# Designing an antibody against Aeropyrum Cas2

The target is the CRISPR-associated endoribonuclease Cas2 from Aeropyrum, possibly a single domain of it: MALRVVVVYDISDDGVRLRVARTLESWGLYRIQRSAFVGRMQRARMRDLARLLEGMIDPGTDTVHIIPLPSHEWERTLVLGTPWGERRVASAALLQG

The starting binder is an antibody Fv: VH: EVQLVESGGGLVQPGGSLRLSCSASGFPFSKYNMHWVRQVPGKGLVWISFTNADGDDKAYADSVRGRFIISRDNAKNTLYLEMNNLRGEDTAVYYCARFRYGFNDWGQGTLVTVSS VL: DIQLTQSPDSLAVSLGERATINCKSSQSLYESGADINFLNWYQQRPGQPPRLLIHWADTRASGVPDRFSGSGFGTDFTLTITSLQAEDVAIYYCQQSYGLPYTFGQGTKLEIK

Computed backbone of the complex, before any changes:
């Protein structure tokens, strides 16, 4: 059964942090905050993702949480303030002025 | 200086058990995933098992699953491998290794010989 | 499981010359998001544990001399040793960290001609 998986991280090296973000996107997750992503995946795929990320980070300085949720609980998420994507789009339009 | 020192190897009969230890120093052991890798004398390297920093996620090669148990004691900076129901094919030098982008630190190894 | 095949199984090279060792993977080790090839190289001198030379196909580990370099993409990888020295006599292994179980190539024995 597919889960909704939330990935949050704190990664010291800027290059590694960028690579982690791009990896999460390539696996079908989308960004919800600066260092947070969400997407659907099966539990076996979640384990594969975790082991891939372990090979990319320094566990002495970095932390990644991979949080499986039933999709219906994710759908009840409360969002306070402006969602990540909406702020960025508005700012880019203004700068083109 | 990173140091990993394996111990507990020896001669054991088929079906017997051994417990290997790996004493770690020179790095924050409790923050790193740790692995066991073995090498049959004169042959190549074979990955055996890993455990994550907290010890709550473990994985095993198919050849040892159900017979070997990896564990760690972060208070003692020590990694363990409990080996049960040993077979002749388990004869090898056993290394503990720290993974950081690759296996960047290895112990000197401890020899396990399984013979009648 | 991901199989790694090295070639040649052994080679002899004169001091000061170039040695080239190849590693071929049964599947791609490239992660496009990360832009990383999860292929590592190790040196093992007689009676010693392995020593990491190269991680992520092309990045030298700390303390590894410049004469060691790695290259490759996807399924095909190369370790190059220039200006060969007597201390480079060893067995060389490639290893993938793309997925568990991690696997090693069969090894390549390097000797001085």
């Amino acid at each position: 059964m597919a889960l909704r998986v939330v990935v949050v991280y704190d990664i010291s090296d800027d290059g590694v942090r960028l690579r982690v973000a791009r990896t999460l996107e390539s696996w079908g997750l989308y960004r919800i905050q600066r260092s947070a992503f969400v997407g659907r995946m099966q539990r076996a795929r979640m384990r594969d993702l975790a082991r891939l990320l372990e090979g990319m980070i320094d566990p002495g300085t970095d932390t990644v949480h991979i949080i499986p949720l039933p999709s219906h609980e994710w759908e009840r998420t409360l969002v306070l303030g402006t969602p990540w994507g909406e702020r960025r789009v508005a700012s880019a339009a203004l700068l083109q002025g | 200086e990173v140091q990993l020192v394996e111990s507990g190897g020896g001669l054991v009969q088929p079906g017997g058990s051994l417990r290997l230890s790996c004493s770690a120093s020179g790095f924050p052991f409790s923050k790193y995933n740790m692995h066991w890798v073995r090498q049959v004398p004169g042959k190549g390297l074979v990955w055996i098992s890993f455990t994550n920093a907290d010890g709550d996620d473990k994985a095993y090669a198919d050849s040892v699953r159900g017979r070997f148990i990896i564990s760690r004691d972060n208070a003692k900076n020590t990694l363990y491998l409990e080996m049960n129901n040993l077979r002749g094919e388990d004869t090898a030098v056993y290394y503990c290794a720290r993974f950081r982008y690759g296996f960047n630190d290895w112990g000197q190894g401890t020899l396990v010989t399984v013979s009648s | 499981d991901i199989q790694l095949t090295q070639s040649p199984d052994s080679l002899a090279v004169s001091l000061g010359e170039r040695a080239t060792i190849n590693c071929k993977s049964s599947q791609s080790l490239y992660e496009s998001g990360a832009d990383i090839n999860f292929l590592n190289w190790y040196q093992q001198r007689p009676g010693q544990p392995p020593r990491l030379l190269i991680h992520w196909a092309d990045t030298r580990a700390s303390g590894v001399p410049d004469r060691f370099s790695g290259s490759g993409f996807g399924t095909d990888f190369t370790l190059t040793i220039t200006s060969l020295q007597a201390e480079d006599v060893a067995i060389y292994y490639c290893q993938q960290s793309y997925g568990l179980p991690y696997t090693f190539g069969q090894g390549t024995k390097l000797e001085i001609k």

The site is largely helical, with target Arg19, Thr23, Ser26 and Trp27 along one stretch and Arg51, Leu52, Glu54, Gly55 and Met56 along another, followed by a loop from Ile57 to Gly60. The light chain covers the helices, while the heavy chain meets the loop, Arg51 and Glu54.

Numbering runs sequentially along each chain rather than by an antibody scheme, and residues without a chain label belong to the target. All structures and binding outcomes here are computed, not measured. Each mutant is made from and compared with the running best, initially the starting binder.

## Around target Met56 and the adjoining loop

What does replacing light-chain Phe38 with Tyr do?

Prediction: Computed affinity decreases. In CDR-L1, the phenylalanine rests against target Leu52, Gly55 and Met56. A hydroxyl may suit this nonpolar patch poorly, but the mutant cannot be placed reliably enough to tell.

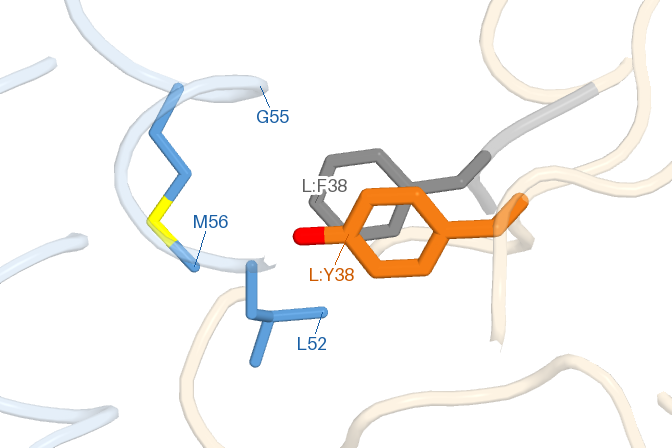
Light-chain Phe38 to Tyr, with the old side chain gray, the new one orange, and target Leu52, Gly55 and Met56 blue. In every panel, a dashed line is a polar contact in that particular model; a bond that most other predictions lack is treated as absent in the text.

How do heavy-chain Tyr32 to Ile, heavy-chain Tyr101 to Glu and light-chain Asp35 to Tyr fare together?

Prediction: They bring a large predicted loss. Beforehand, heavy-chain Tyr32 hydrogen-bonds to target Asp58 and lies against Pro59 and Gly60, heavy-chain Tyr101 contacts Met56 and Ile57, and light-chain Asp35 grazes Arg19. Removing two rings may undermine the hold on the loop, though the new contacts are uncertain and no replacement can be singled out.

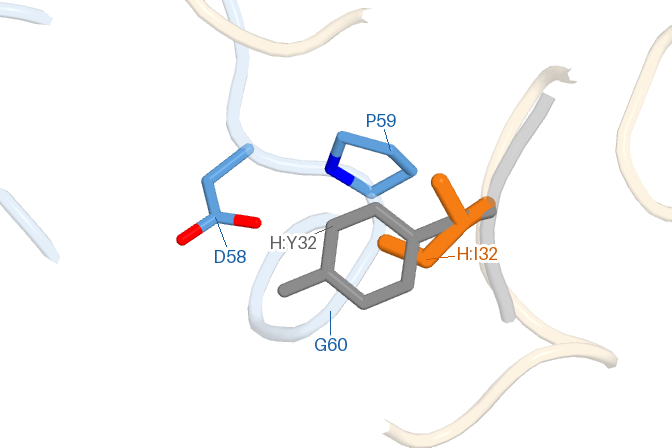
Heavy-chain Tyr32 to Ile, overlaid on the earlier pose beside target Asp58, Pro59 and Gly60.

What about heavy-chain Tyr101 to Arg alone?

Prediction: Predicted affinity increases, and this mutant becomes the running best. The CDR-H3 residue trades ring contacts with target Met56 and Ile57 for a hydrogen bond to the Met56 backbone, while heavy-chain Arg100 loses its packing against Asp58. Arginine's long, flexible donor plausibly suits an exposed backbone carbonyl.

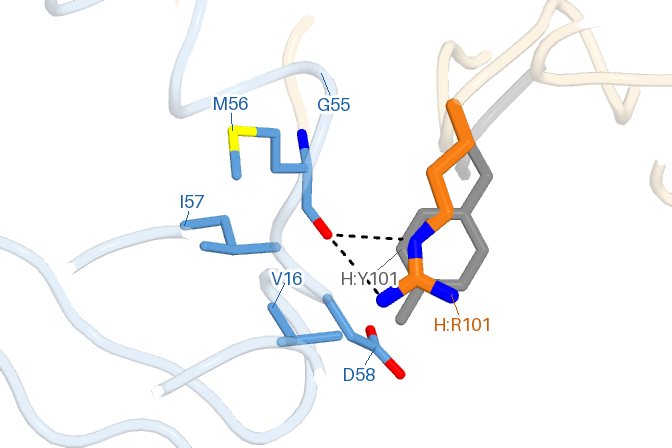
Heavy-chain Tyr101 to Arg, with target Val16 and Gly55 through Asp58.

With that arginine in place, how does light-chain Phe38 to Tyr fare?

Prediction: It is computed to be unfavorable. Tyrosine still touches target Leu52 and adds a hydrogen bond to its backbone, but gives up Gly55 and Met56. The new bond apparently does not repay the lost packing.

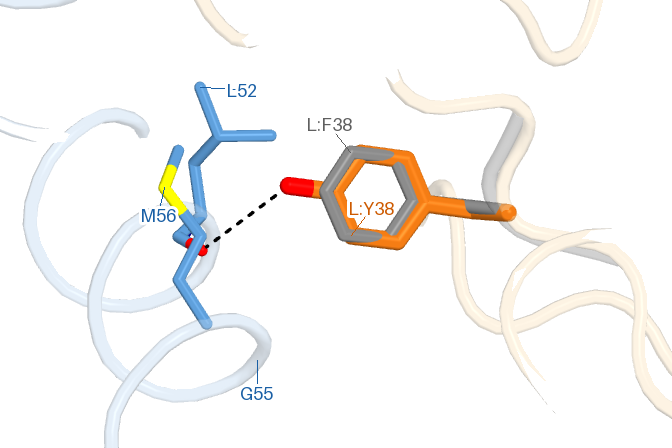
Light-chain Phe38 to Tyr beside target Leu52, Gly55 and Met56.

## Across the helical face

What follows from combining light-chain Glu31 to Phe, light-chain Ala34 to Asp and light-chain Leu100 to Asp?

Prediction: Modelled affinity decreases sharply. In the running best, the glutamate hydrogen-bonds to target Trp27 and contacts Leu52, the alanine touches Met56 and bonds through its backbone to Thr23, and the leucine leans on Arg51. The mutant has no dependable placement. A charge beside Met56 could be costly, but so could the other changes.

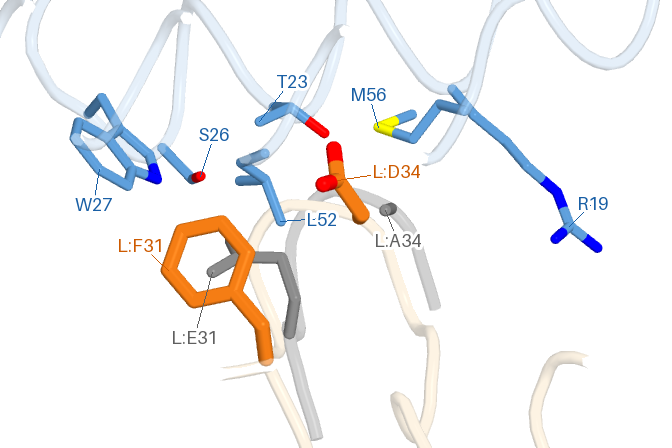
Light-chain Glu31 to Phe and light-chain Ala34 to Asp, overlaid on the earlier pose near target Thr23, Trp27, Leu52 and Met56.

And heavy-chain Asn52 to Phe, heavy-chain Asp57 to Glu and light-chain Gly33 to Ser?

Prediction: The set is computed to be strongly unfavorable. In CDR-H2, the original asparagine brushes target Glu54 and the aspartate forms a salt bridge with Arg51. The CDR-L1 glycine skims Arg19, Arg22, Thr23 and Ser26. Every replacement adds bulk, so crowding is possible, but the mutant's position is too uncertain to show it.

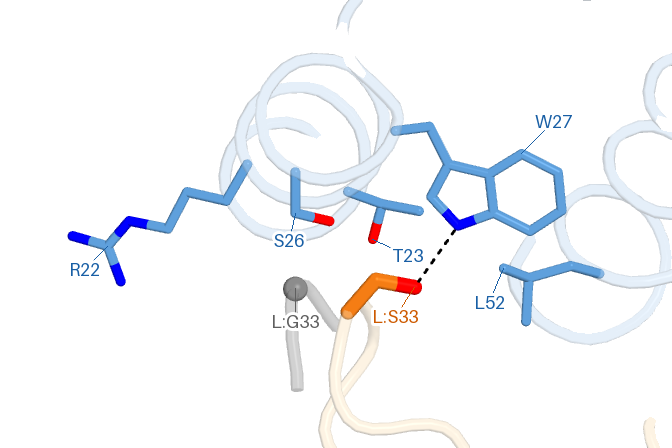
Light-chain Gly33 to Ser, with target Arg22, Thr23, Ser26, Trp27 and Leu52.

What is the effect of light-chain Tyr30 to Thr?

Prediction: A large predicted loss follows. Neither residue touches the target consistently, yet nearby contacts shift. Light-chain Ala34 gains packing against Arg19 but loses its bond to Thr23, light-chain Phe38 leaves Gly55, and light-chain Trp56 loses a hydrogen bond to the Gly55 backbone. The tyrosine may help hold CDR-L1 in shape.

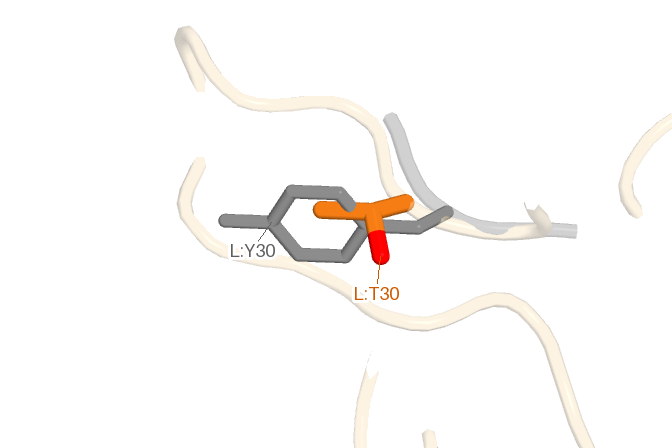
Light-chain Tyr30 to Thr, with no target residue near enough to draw.

How does light-chain Leu100 to Tyr compare?

Prediction: It is computed to be favorable and joins the running best. Both versions of this CDR-L3 residue lie against target Arg51, and an aromatic face may be the better partner for arginine's flat, charged end. The predicted gain comes even though light-chain Phe38 and light-chain Trp56 lose their contacts with Gly55.

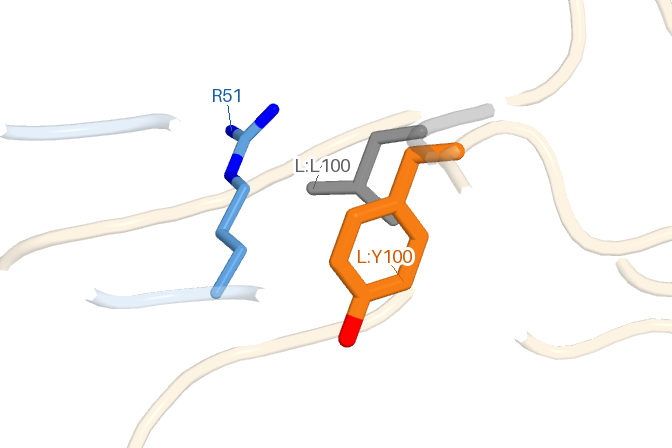
Light-chain Leu100 to Tyr beside target Arg51.

On this background, what does light-chain Phe38 to Tyr do?

Prediction: Predicted affinity decreases steeply. Phenylalanine reaches both target Leu52 and Met56, whereas tyrosine keeps only Leu52. With predicted losses on three backgrounds, the likely lesson is that this patch prefers a ring without a hydroxyl.

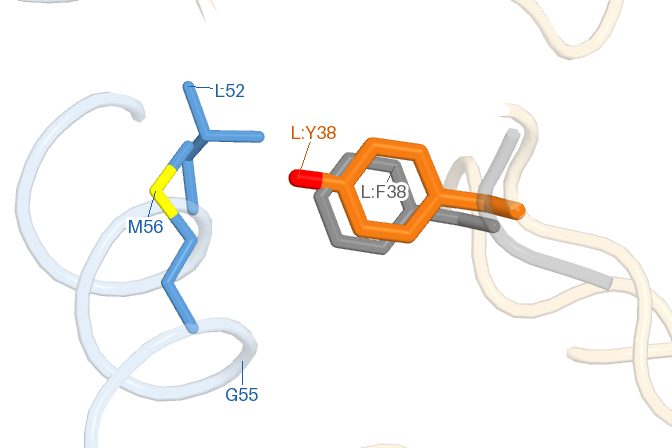
Light-chain Phe38 to Tyr, shown with target Leu52, Gly55 and Met56.

What happens with light-chain Gly33 to Arg?

Prediction: The predicted loss is large. Where glycine only skims the helix, arginine forms hydrogen bonds with target Ser26 and rests on Trp27, but approaches the like-charged Arg45. Light-chain Ala34 exchanges Thr23 and Met56 for Leu52, and heavy-chain Asp57 loses its salt bridge to Arg51. Accommodating the side chain seems to displace the binder.

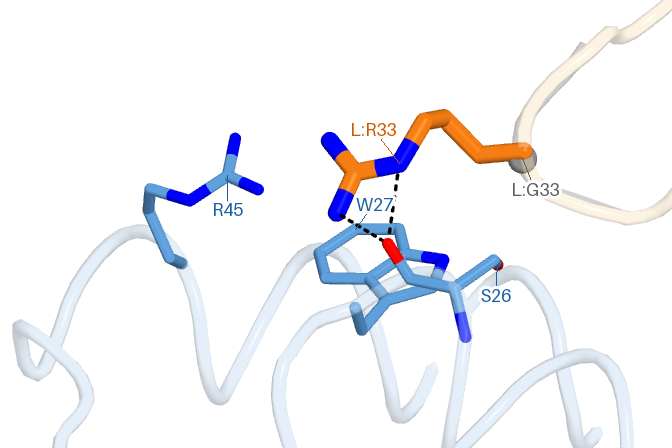
Light-chain Gly33 to Arg, with the old binder overlaid on the new pose near target Ser26, Trp27 and Arg45.

Where does heavy-chain Asn33 to Tyr lead?

Prediction: Computed affinity is essentially unchanged, and the replacement is not kept. This CDR-H1 position swaps a hydrogen bond to target Glu54 for packing against it, and heavy-chain Phe50 gains contact with Arg51. These changes appear to balance.

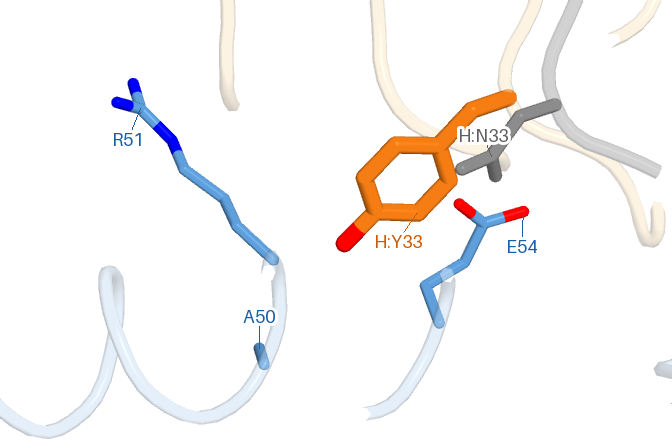
Heavy-chain Asn33 to Tyr, with target Ala50, Arg51 and Glu54.

What about light-chain Gly33 to Asp?

Prediction: It is computed to be highly unfavorable. An acid might seem suited to nearby target Arg19 and Arg22, yet no reliable arrangement emerges. Since both charges fare badly, the position probably depends on glycine's small size or backbone freedom.

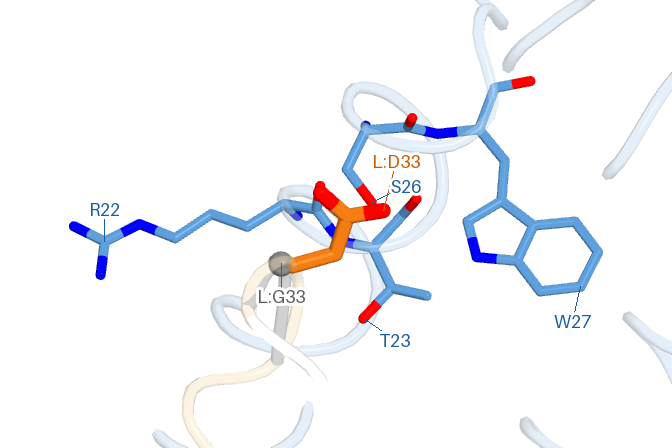
Light-chain Gly33 to Asp, overlaid on the earlier pose beside target Arg22, Thr23, Ser26 and Trp27.

## From target Arg51 to Pro59

What does heavy-chain Asp57 to Ser change?

Prediction: Predicted affinity decreases greatly. Aspartate pairs with target Arg51, while the shorter, neutral serine finds no lasting contact. This suggests that the salt bridge is an important anchor.

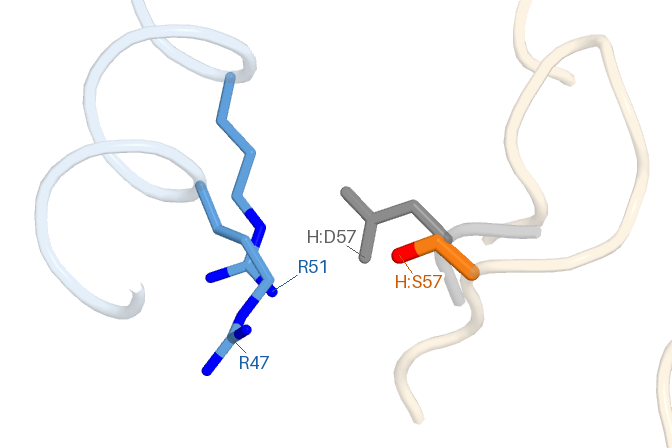
Heavy-chain Asp57 to Ser, with target Arg47 and Arg51.

How do heavy-chain Lys31 to Val, heavy-chain Arg100 to Lys and heavy-chain Asn104 to Asp fare together?

Prediction: They yield a predicted gain, and all three enter the running best. Valine preserves the contact with target Pro59. The new lysine settles against Asp58 and Pro59, which the arginine only grazes, and heavy-chain position 104 makes no consistent target contact either way. A closer fit to the loop may help, but the credit belongs to the set.

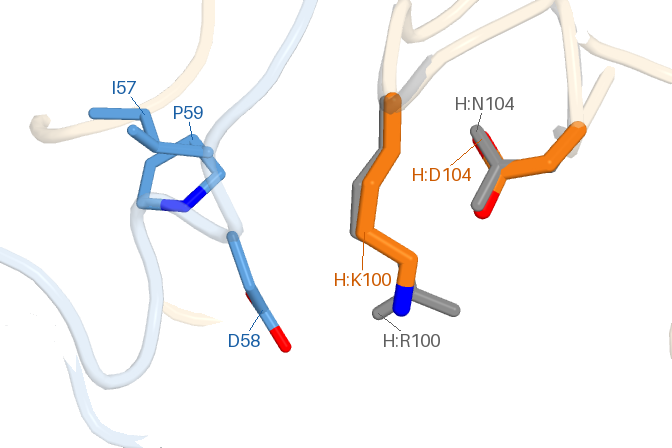
Heavy-chain Arg100 to Lys and heavy-chain Asn104 to Asp, with target Ile57, Asp58 and Pro59.

What comes of heavy-chain Val31 to Ile, heavy-chain Arg101 to Met and light-chain Gly33 to Leu?

Prediction: Modelled affinity decreases sharply. Beforehand, the valine touches target Pro59, the arginine bonds to the Met56 backbone and the glycine skims the helix around Thr23. Methionine's side chain cannot donate that bond, and leucine may crowd the helix, but without a trustworthy placement or separate mutants the cause stays open.

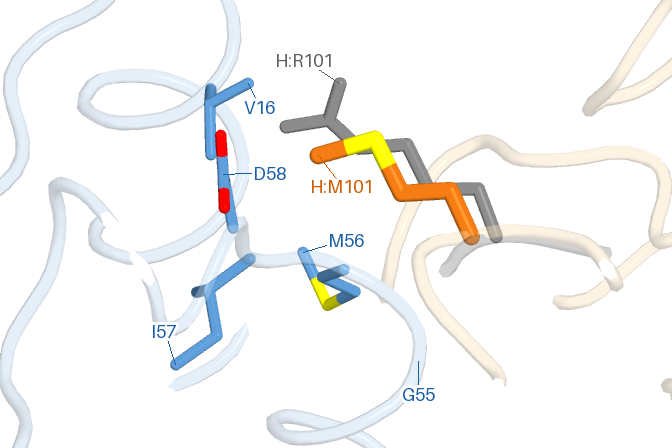
Heavy-chain Arg101 to Met, with target Val16 and Gly55 through Asp58.

## The whole interface

The overall best design shows a large predicted gain over the start. Its heavy-chain replacements are Lys31 to Val, Arg100 to Lys, Tyr101 to Arg and Asn104 to Asp, and its light-chain replacement is Leu100 to Tyr.

Its sequence is: VH: EVQLVESGGGLVQPGGSLRLSCSASGFPFSVYNMHWVRQVPGKGLVWISFTNADGDDKAYADSVRGRFIISRDNAKNTLYLEMNNLRGEDTAVYYCARFKRGFDDWGQGTLVTVSS VL: DIQLTQSPDSLAVSLGERATINCKSSQSLYESGADINFLNWYQQRPGQPPRLLIHWADTRASGVPDRFSGSGFGTDFTLTITSLQAEDVAIYYCQQSYGYPYTFGQGTKLEIK

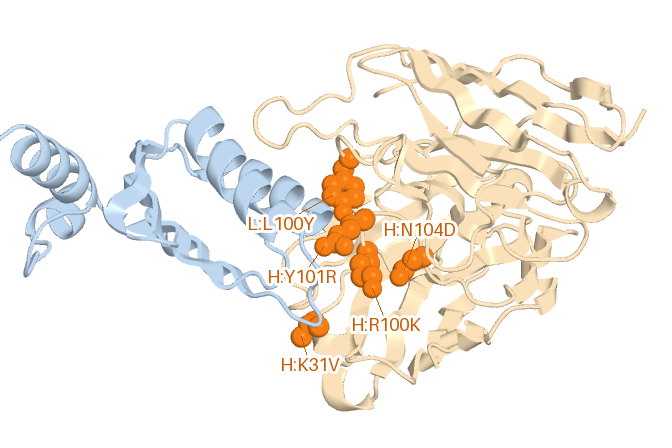
The final complex, with the target pale blue, the binder pale orange and side chains that differ from the start as orange spheres.

On the helices, the predictions favor nonpolar cover for target Leu52 and Met56, supplied by light-chain Phe38 with help at Met56 from light-chain residues Ala34, Ile36 and Trp56. Target Arg51 is best served by an aspartate at heavy-chain position 57 and an aromatic ring at light-chain position 100. Hydrogen bonds persist from light-chain Glu31 to target Trp27 and from heavy-chain Asn33 to target Glu54, though the latter appears replaceable.

Toward the loop, they favor heavy-chain Arg101 as a donor to the target Met56 backbone, with heavy-chain residues Val31, Tyr32 and Lys100 fitted around target Asp58 to Gly60. They disfavor a hydroxyl on light-chain Phe38, the larger residues tried at light-chain Gly33, removal of the Arg51 salt bridge, and shrinking light-chain Tyr30, which seems to matter without steadily touching the target.